The target is the UPF0735 ACT domain-containing protein CJ218_00935 from Gemella, or possibly one domain of it.

Target sequence: MDNEKVYYIIREDVLPEAVKKTIIMKKALEENPKLSILEASKRFDLSRSAFYKYKDTIFPIQEIQRQSILSLSIDVDDIPGILGRVLSVVNEEKCSVLTIHQTVPINSRATIIISLEIDPVHTNIEKLTKRIQNLEFVNKIKVIGVSM

Starting binder, a 63-residue minibinder: RRFSIEAESEASEDGFSYTLDLHRAPGITDEENREMYREAARLWDRWRARTRAYQALRRLLRR

Here is the predicted structure of the unmutated complex.
């Protein structure tokens, strides 16, 4: 397994035209069983050799979509409604809460540990953590981990 | 409705720790997801109140 290829996530608008055409041509061939590669090559202005060069190197992210699990540790003052305030921010940032754990409070302080399902392409982790840190009665937030 | 919440607590000398597991079924709406979070927050505040009551009673009865 010493010749494994490395893959990257790249925005569509910076792809070379031949690669963009390959994506579109692949979709057209899948959706239209009667469409030949020769006809598609002419329709999309992409040589057959270029199509075969790229067709197995580029994939829509939806086909390879992987969710990441973000784990946060949030030190809070133990007041009524604190979890609700944190969950509101998480919902506005479009993260899906999976689990919530709280330790036994000590001196009216507690630690909330939250596991989130995030979209690694779209979720701004720095914005999320800054918004939670800026809530009143939140003392400290740490990213414990990101699994991917 | 298209969600459920599993709640678990663990007792110790100093009170309770607790965990909520949030489960979504396919097709959950944004409104249902918000209701799930409101329910989670209500469960949390209930456990919070019980833990504080326990800790206050324990301090009163300390020997």

The site on the target comprises a strand from L98 to Q102, its flanking loops, and a neighbouring helix bearing L83, L87 and N91. The binder pairs its second strand with the target's strand and lays its helix alongside. Below, residues numbered up to 63 are the binder's and higher numbers are the target's. All structures and binding effects are computed estimates that only experiment could confirm.

## Variant 1

A40→F, W44→R and R52→T all lie in the binder's helix. A40 grazes the target's L83 and L87, W44 rests against L83, I100 and I112 and hydrogen-bonds to Q102, and R52 forms a salt bridge with D78.

This form is predicted to grip the target far less tightly, and no reliable complex emerges. Crowding at position 40, a charge among hydrophobic residues and the removed salt bridge could each contribute.

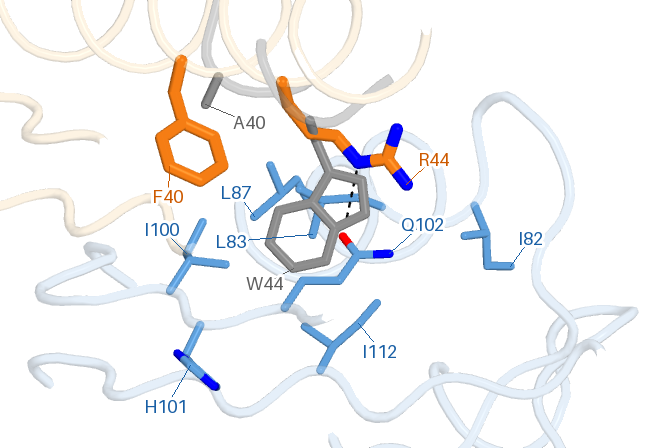
W44→R and A40→F near the target's L83, L87, I100 and Q102, with old side chains gray, new ones orange and target residues blue. Each close-up shows one of several predicted models, with close polar atoms joined by dashes; a bond that most other predictions lack is treated as absent in the text.

## Variant 2

The edits are L20→H, R24→L and A41→E. L20 pairs its backbone with the target's I100 and leans on that residue, R24 contacts S96 and the V97 backbone, and A41 brushes L83 and G84.

The modelled interaction is greatly weakened, with no dependable placement for the binder. Polar groups at 20 and 41 probably suit their nonpolar surroundings poorly.

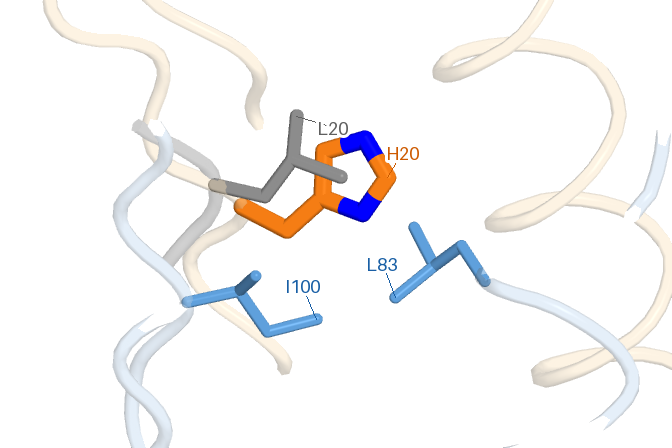
L20→H beside the target's L83 and I100.

## Variant 3

D21→N alters a strand residue skimming the target's L98 and T99, and A41→G trims the helix near L83 and G84.

The binder is expected to bind about as before. N21 gains a hydrogen bond to T99 and G41 still grazes L83, so the changes are either minor or cancel out. The template stays.

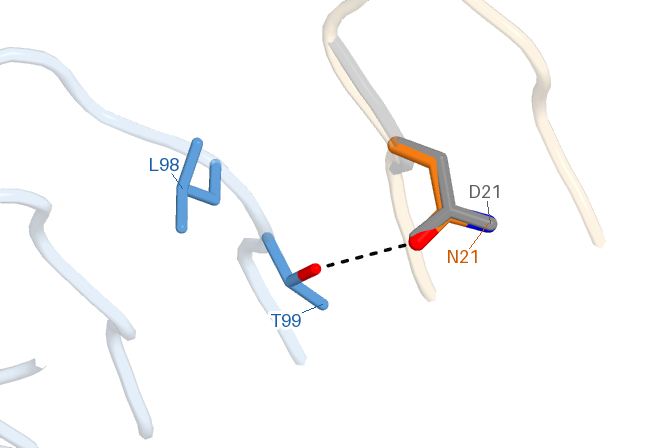
D21→N beside the target's L98 and T99.

## Variant 4

S12→V, T19→L and A41→H come together. S12 only brushes the target's V104, T19 hydrogen-bonds to H101, and A41 faces L83 and G84.

Predicted binding is much weaker. L19 merely rests on H101, and H41 presses against G81 and G84, while the binder's D45 loses its bond to G81 and Y37 leaves L87. The bulky histidine may be propping the helix away.

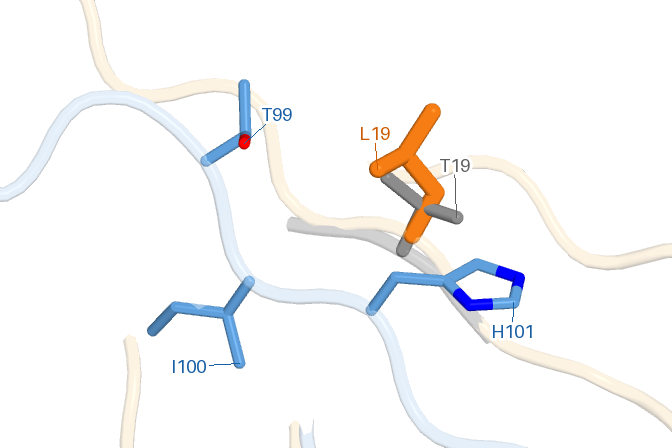
T19→L with the target's T99, I100 and H101.

## Variant 5

F16→W enlarges a residue lightly touching the target's T103 to P105. L22→V shortens one that lies against V97 and pairs with the L98 backbone.

The computed affinity is lower. V22 keeps those contacts and W16 remains peripheral, so the contacts offer no clear explanation.

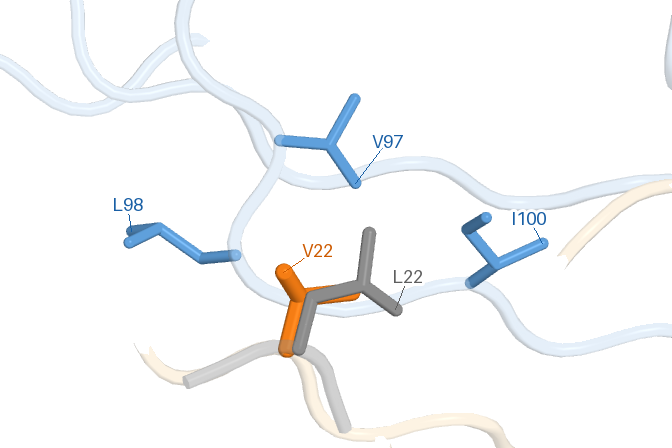
L22→V with the target's V97, L98 and I100.

## Variant 6

The edits are Y18→L and R34→A. Y18 makes backbone bonds with the target's H101 and Q102, and also rests against and hydrogen-bonds to Q102. R34 grazes N91.

The predicted consequence for complex formation is a gain. L18 keeps only the backbone bonds, A34 stays marginal, and the binder's W47 now reaches P105. A smaller residue at 18 may let the helix settle, though neither edit is tested alone. Both enter the template.

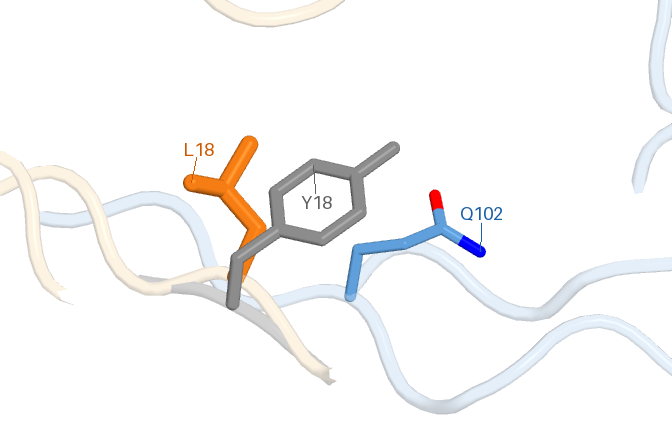
Y18→L beside the target's Q102.

## Variant 7

This variant combines H23→Y, N33→R and W44→S. In the template, H23 has no lasting target contact, N33 just reaches N91, and W44 covers I82, L83 and Q102, hydrogen-bonding to the last.

This form is predicted to grip more tightly. R33 hydrogen-bonds to N91, including its backbone, despite the like charge of K94 nearby. S44 retains the L83 contact and the Q102 bond, Y23 stays out of the interface, and the binder's D14 picks up I106. Arginine's reach plausibly helps, and the large indole is evidently dispensable here. All three edits are carried forward.

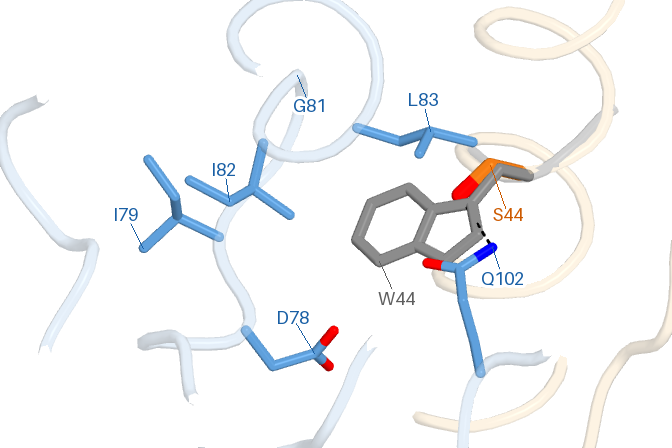
W44→S among the target's I82, L83 and Q102.

## Variant 8

R24→P replaces a residue hydrogen-bonded to the target's S96 and the V97 backbone. R63→Q changes the binder's terminus, which makes no stable contact.

The modelled interaction is essentially preserved. P24 gives up those bonds and the binder's D30 loses a salt bridge to K94, but new helix contacts with P80 and Q102 may compensate. The template keeps both arginines.

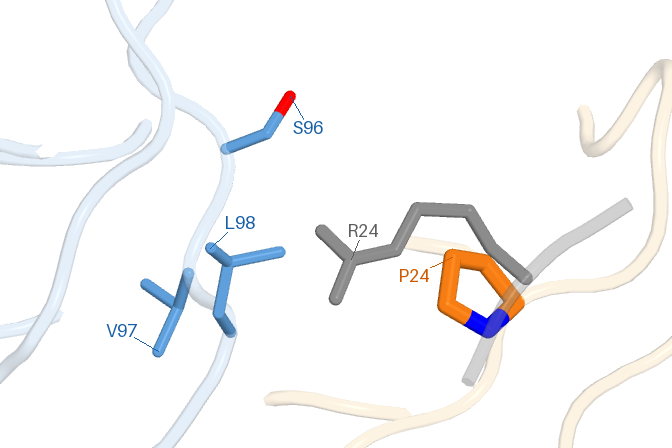
R24→P near the target's S96, V97 and L98.

## Variant 9

The edits are S12→K, L22→T and R24→Q. S12 skims the target's V104, L22 nestles against V97 and I100 while pairing with L98, and R24 bonds to S96 and V97.

The binder is expected to bind far more loosely. K12 stays peripheral, and both T22 and Q24 disengage. Since proline was tolerated at 24, the likelier cause is threonine, short and polar, replacing a well-fitted leucine.

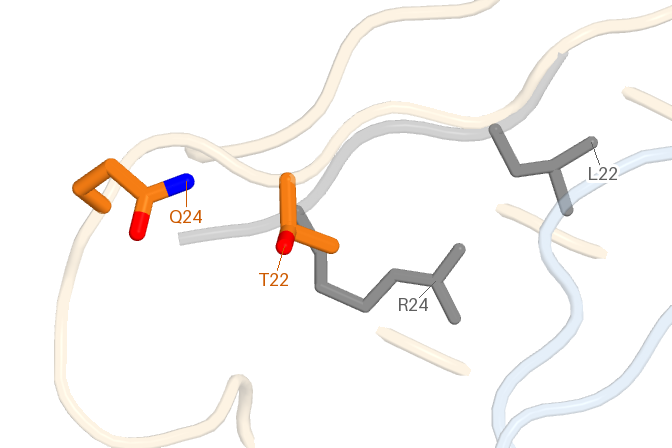
L22→T and R24→Q, with the old binder laid onto the new pose and no target residue close enough to draw.

## Variant 10

D14→P, D21→E and L22→K are combined. D14 lies against the target's I106, D21 brushes L98 and T99, and L22 covers V97 and I100.

Predicted binding is much weaker. P14 leaves I106, E21 loses contact, and K22 bonds to S96 instead. The strand slips by two residues, so the binder's L18 pairs with I100 rather than Q102. Lysine's charge probably disfavors the hydrophobic patch, though proline could also disturb the preceding loop.

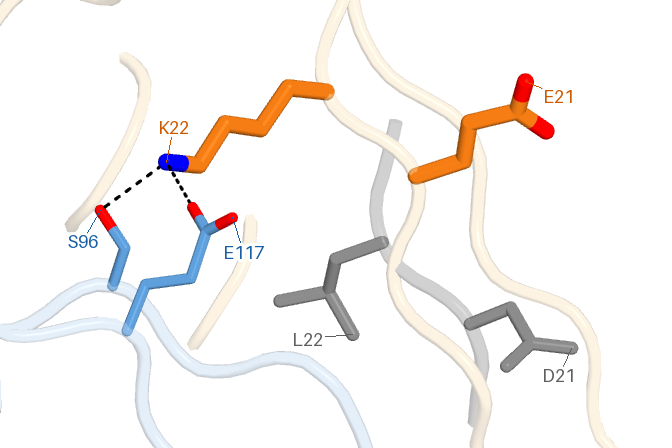
L22→K and D21→E near the target's S96 and E117, with the old binder laid onto the new pose.

## Variant 11

R33→K and Q55→N both shorten helix side chains. R33 hydrogen-bonds to the target's N91, and Q55 to the P105 backbone.

The computed affinity is lower. K33 switches to S96, N55 no longer reaches the target, and the salt bridge from the binder's D30 to K94 disappears. Reach and hydrogen-bond geometry seem to matter beyond charge or polarity.

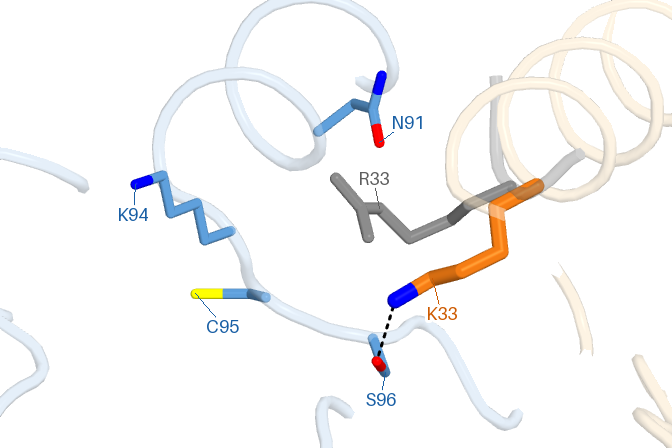
R33→K among the target's N91, K94, C95 and S96.

## Variant 12

The edits are D14→S, F16→L and Y37→R. D14 contacts the target's I106, and F16 grazes V104 and P105. Y37 lies across L87, N91 and V97, hydrogen-bonding to the C95 and V97 backbones.

The predicted consequence for complex formation is a large loss. S14 disengages and L16 pairs with V104. R37 still meets L87 and bonds to N91, but abandons C95 and V97. Tyrosine's ring and hydroxyl probably bridge the target's helix and loop in a way arginine cannot.

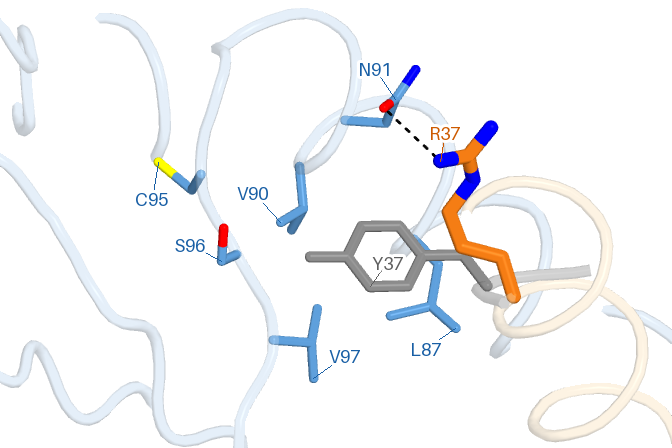
Y37→R with the target's L87, N91, C95 and V97.

## Variant 13

L22→Y enlarges the residue against the target's V97 and I100, while R33→V replaces the one bonded to N91.

This form is predicted to grip far less tightly. Y22 keeps the backbone pairing and adds contact with L98, but V33 only grazes N91 and the binder's D30 parts from K94. Those lost polar contacts may be responsible, as may an oversized ring at 22.

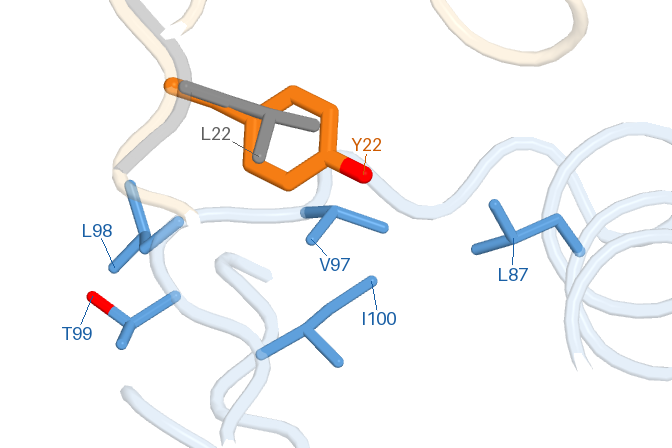
L22→Y with the target's L87, V97, L98 and I100.

## Variant 14

L18→F, L20→V and S44→T alter the middle of the interface. L18 pairs with the target's Q102, L20 pairs with and leans on I100, and S44 touches L83 and bonds to Q102.

The modelled interaction is weakened. V20 keeps its contacts and F18 adds one with Q102, but T44 loses its hydrogen bond and the binder's W47 leaves Q102 and P105. As with the original tyrosine, a ring at 18 may obstruct W47.

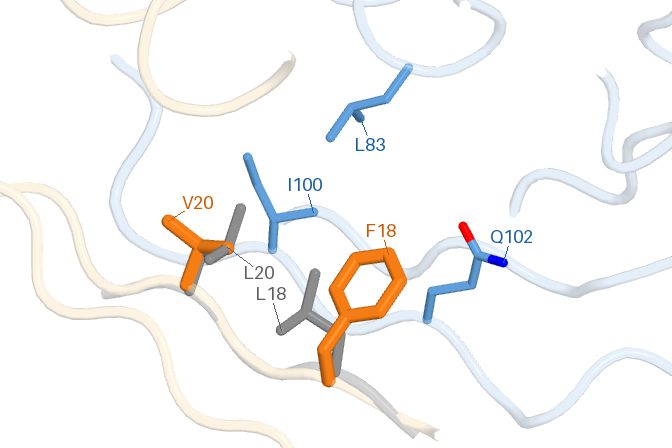
L18→F and L20→V with the target's L83, I100 and Q102.

## Variant 15

The edits are L18→V, L22→Y and A41→S. L18 bonds through its backbone to the target's H101 and Q102, L22 meets V97 and I100, and A41 skims L83, G84 and L87.

The binder is expected to bind much more loosely. V18 and Y22 retain their contacts and S41 bonds to the G84 backbone, yet the binder's L20 no longer rests on I100 and W47 withdraws from Q102 and P105. Tyrosine at 22 again accompanies a large drop, suggesting a poor fit without proving it.

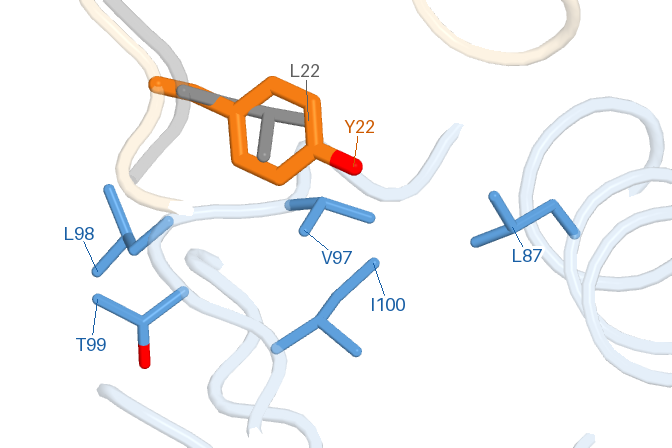
L22→Y against the target's V97, L98 and I100.

## Variant 16

S17→T, R24→Y and S44→T come together. S17 sits against the target's T103, R24 bonds to S96 and V97, and S44 meets L83 and Q102.

Predicted binding is much weaker. T17 shifts to H101, Y24 keeps the V97 bond but not S96, and T44 retains its Q102 bond. The binder also loses contact with I106 and P105, so the added branching may unsettle that end of the interface.

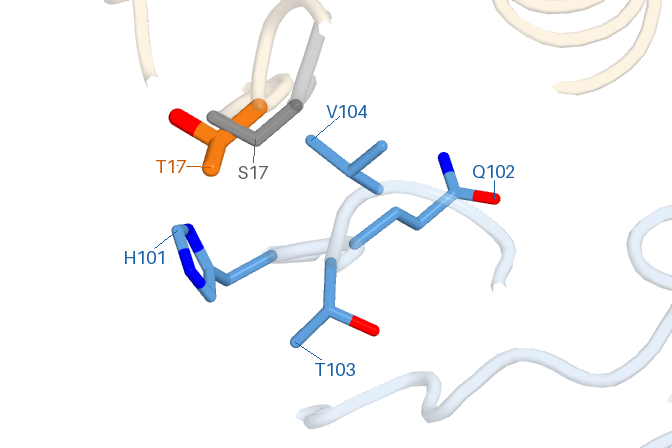
S17→T beside the target's H101, Q102 and T103.

## Variant 17

The edits are D14→I, F16→L and L18→A. D14 touches the target's I106, F16 brushes V104 and P105, and L18 pairs with Q102.

The computed affinity is far lower. I14 leaves I106 and the strand slips by two residues, pairing L16 with Q102, A18 with I100 and L20 with L98. Moving a leucine from 18 to 16 may encourage this alternative register.

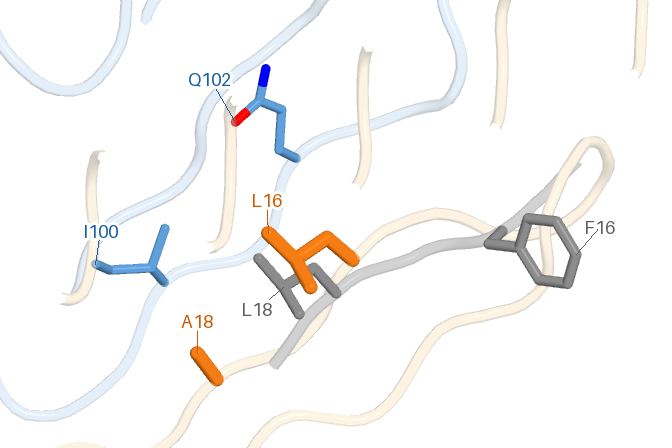
L18→A and F16→L near the target's I100 and Q102, with the old binder laid onto the new pose.

## What the target wants

The best design is variant 7, carrying Y18→L, H23→Y, N33→R, R34→A and W44→S. It is predicted to bind far better than the start, with a confidently modelled interface.

Final sequence: RRFSIEAESEASEDGFSLTLDLYRAPGITDEERAEMYREAARLSDRWRARTRAYQALRRLLRR

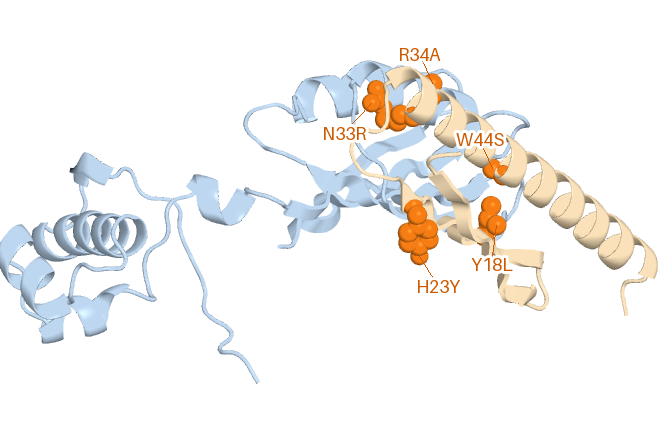
The final complex, with the target pale blue, the binder pale orange and side chains that differ from the start as orange spheres.

The predictions favor a binder strand held in register, with leucines at 18, 20 and 22 pairing with the target's Q102, I100 and L98, and T19 bonding to H101. Along the binder's helix, they favor arginine at 33 for N91, tyrosine at 37 between L87 and V97, small residues at 40 and 41, and serine at 44 for Q102. D30 meets the target's K94, R48 and R52 complement D78, and W47 and Q55 reach P105. Positions 24 and 63 appear more forgiving.

The predictions argue against polar, shorter or aromatic replacements at 22, bulk facing the target's G84, and shortening the side chains at 33 and 55. Because every variant combines edits, these preferences for individual positions remain inferences.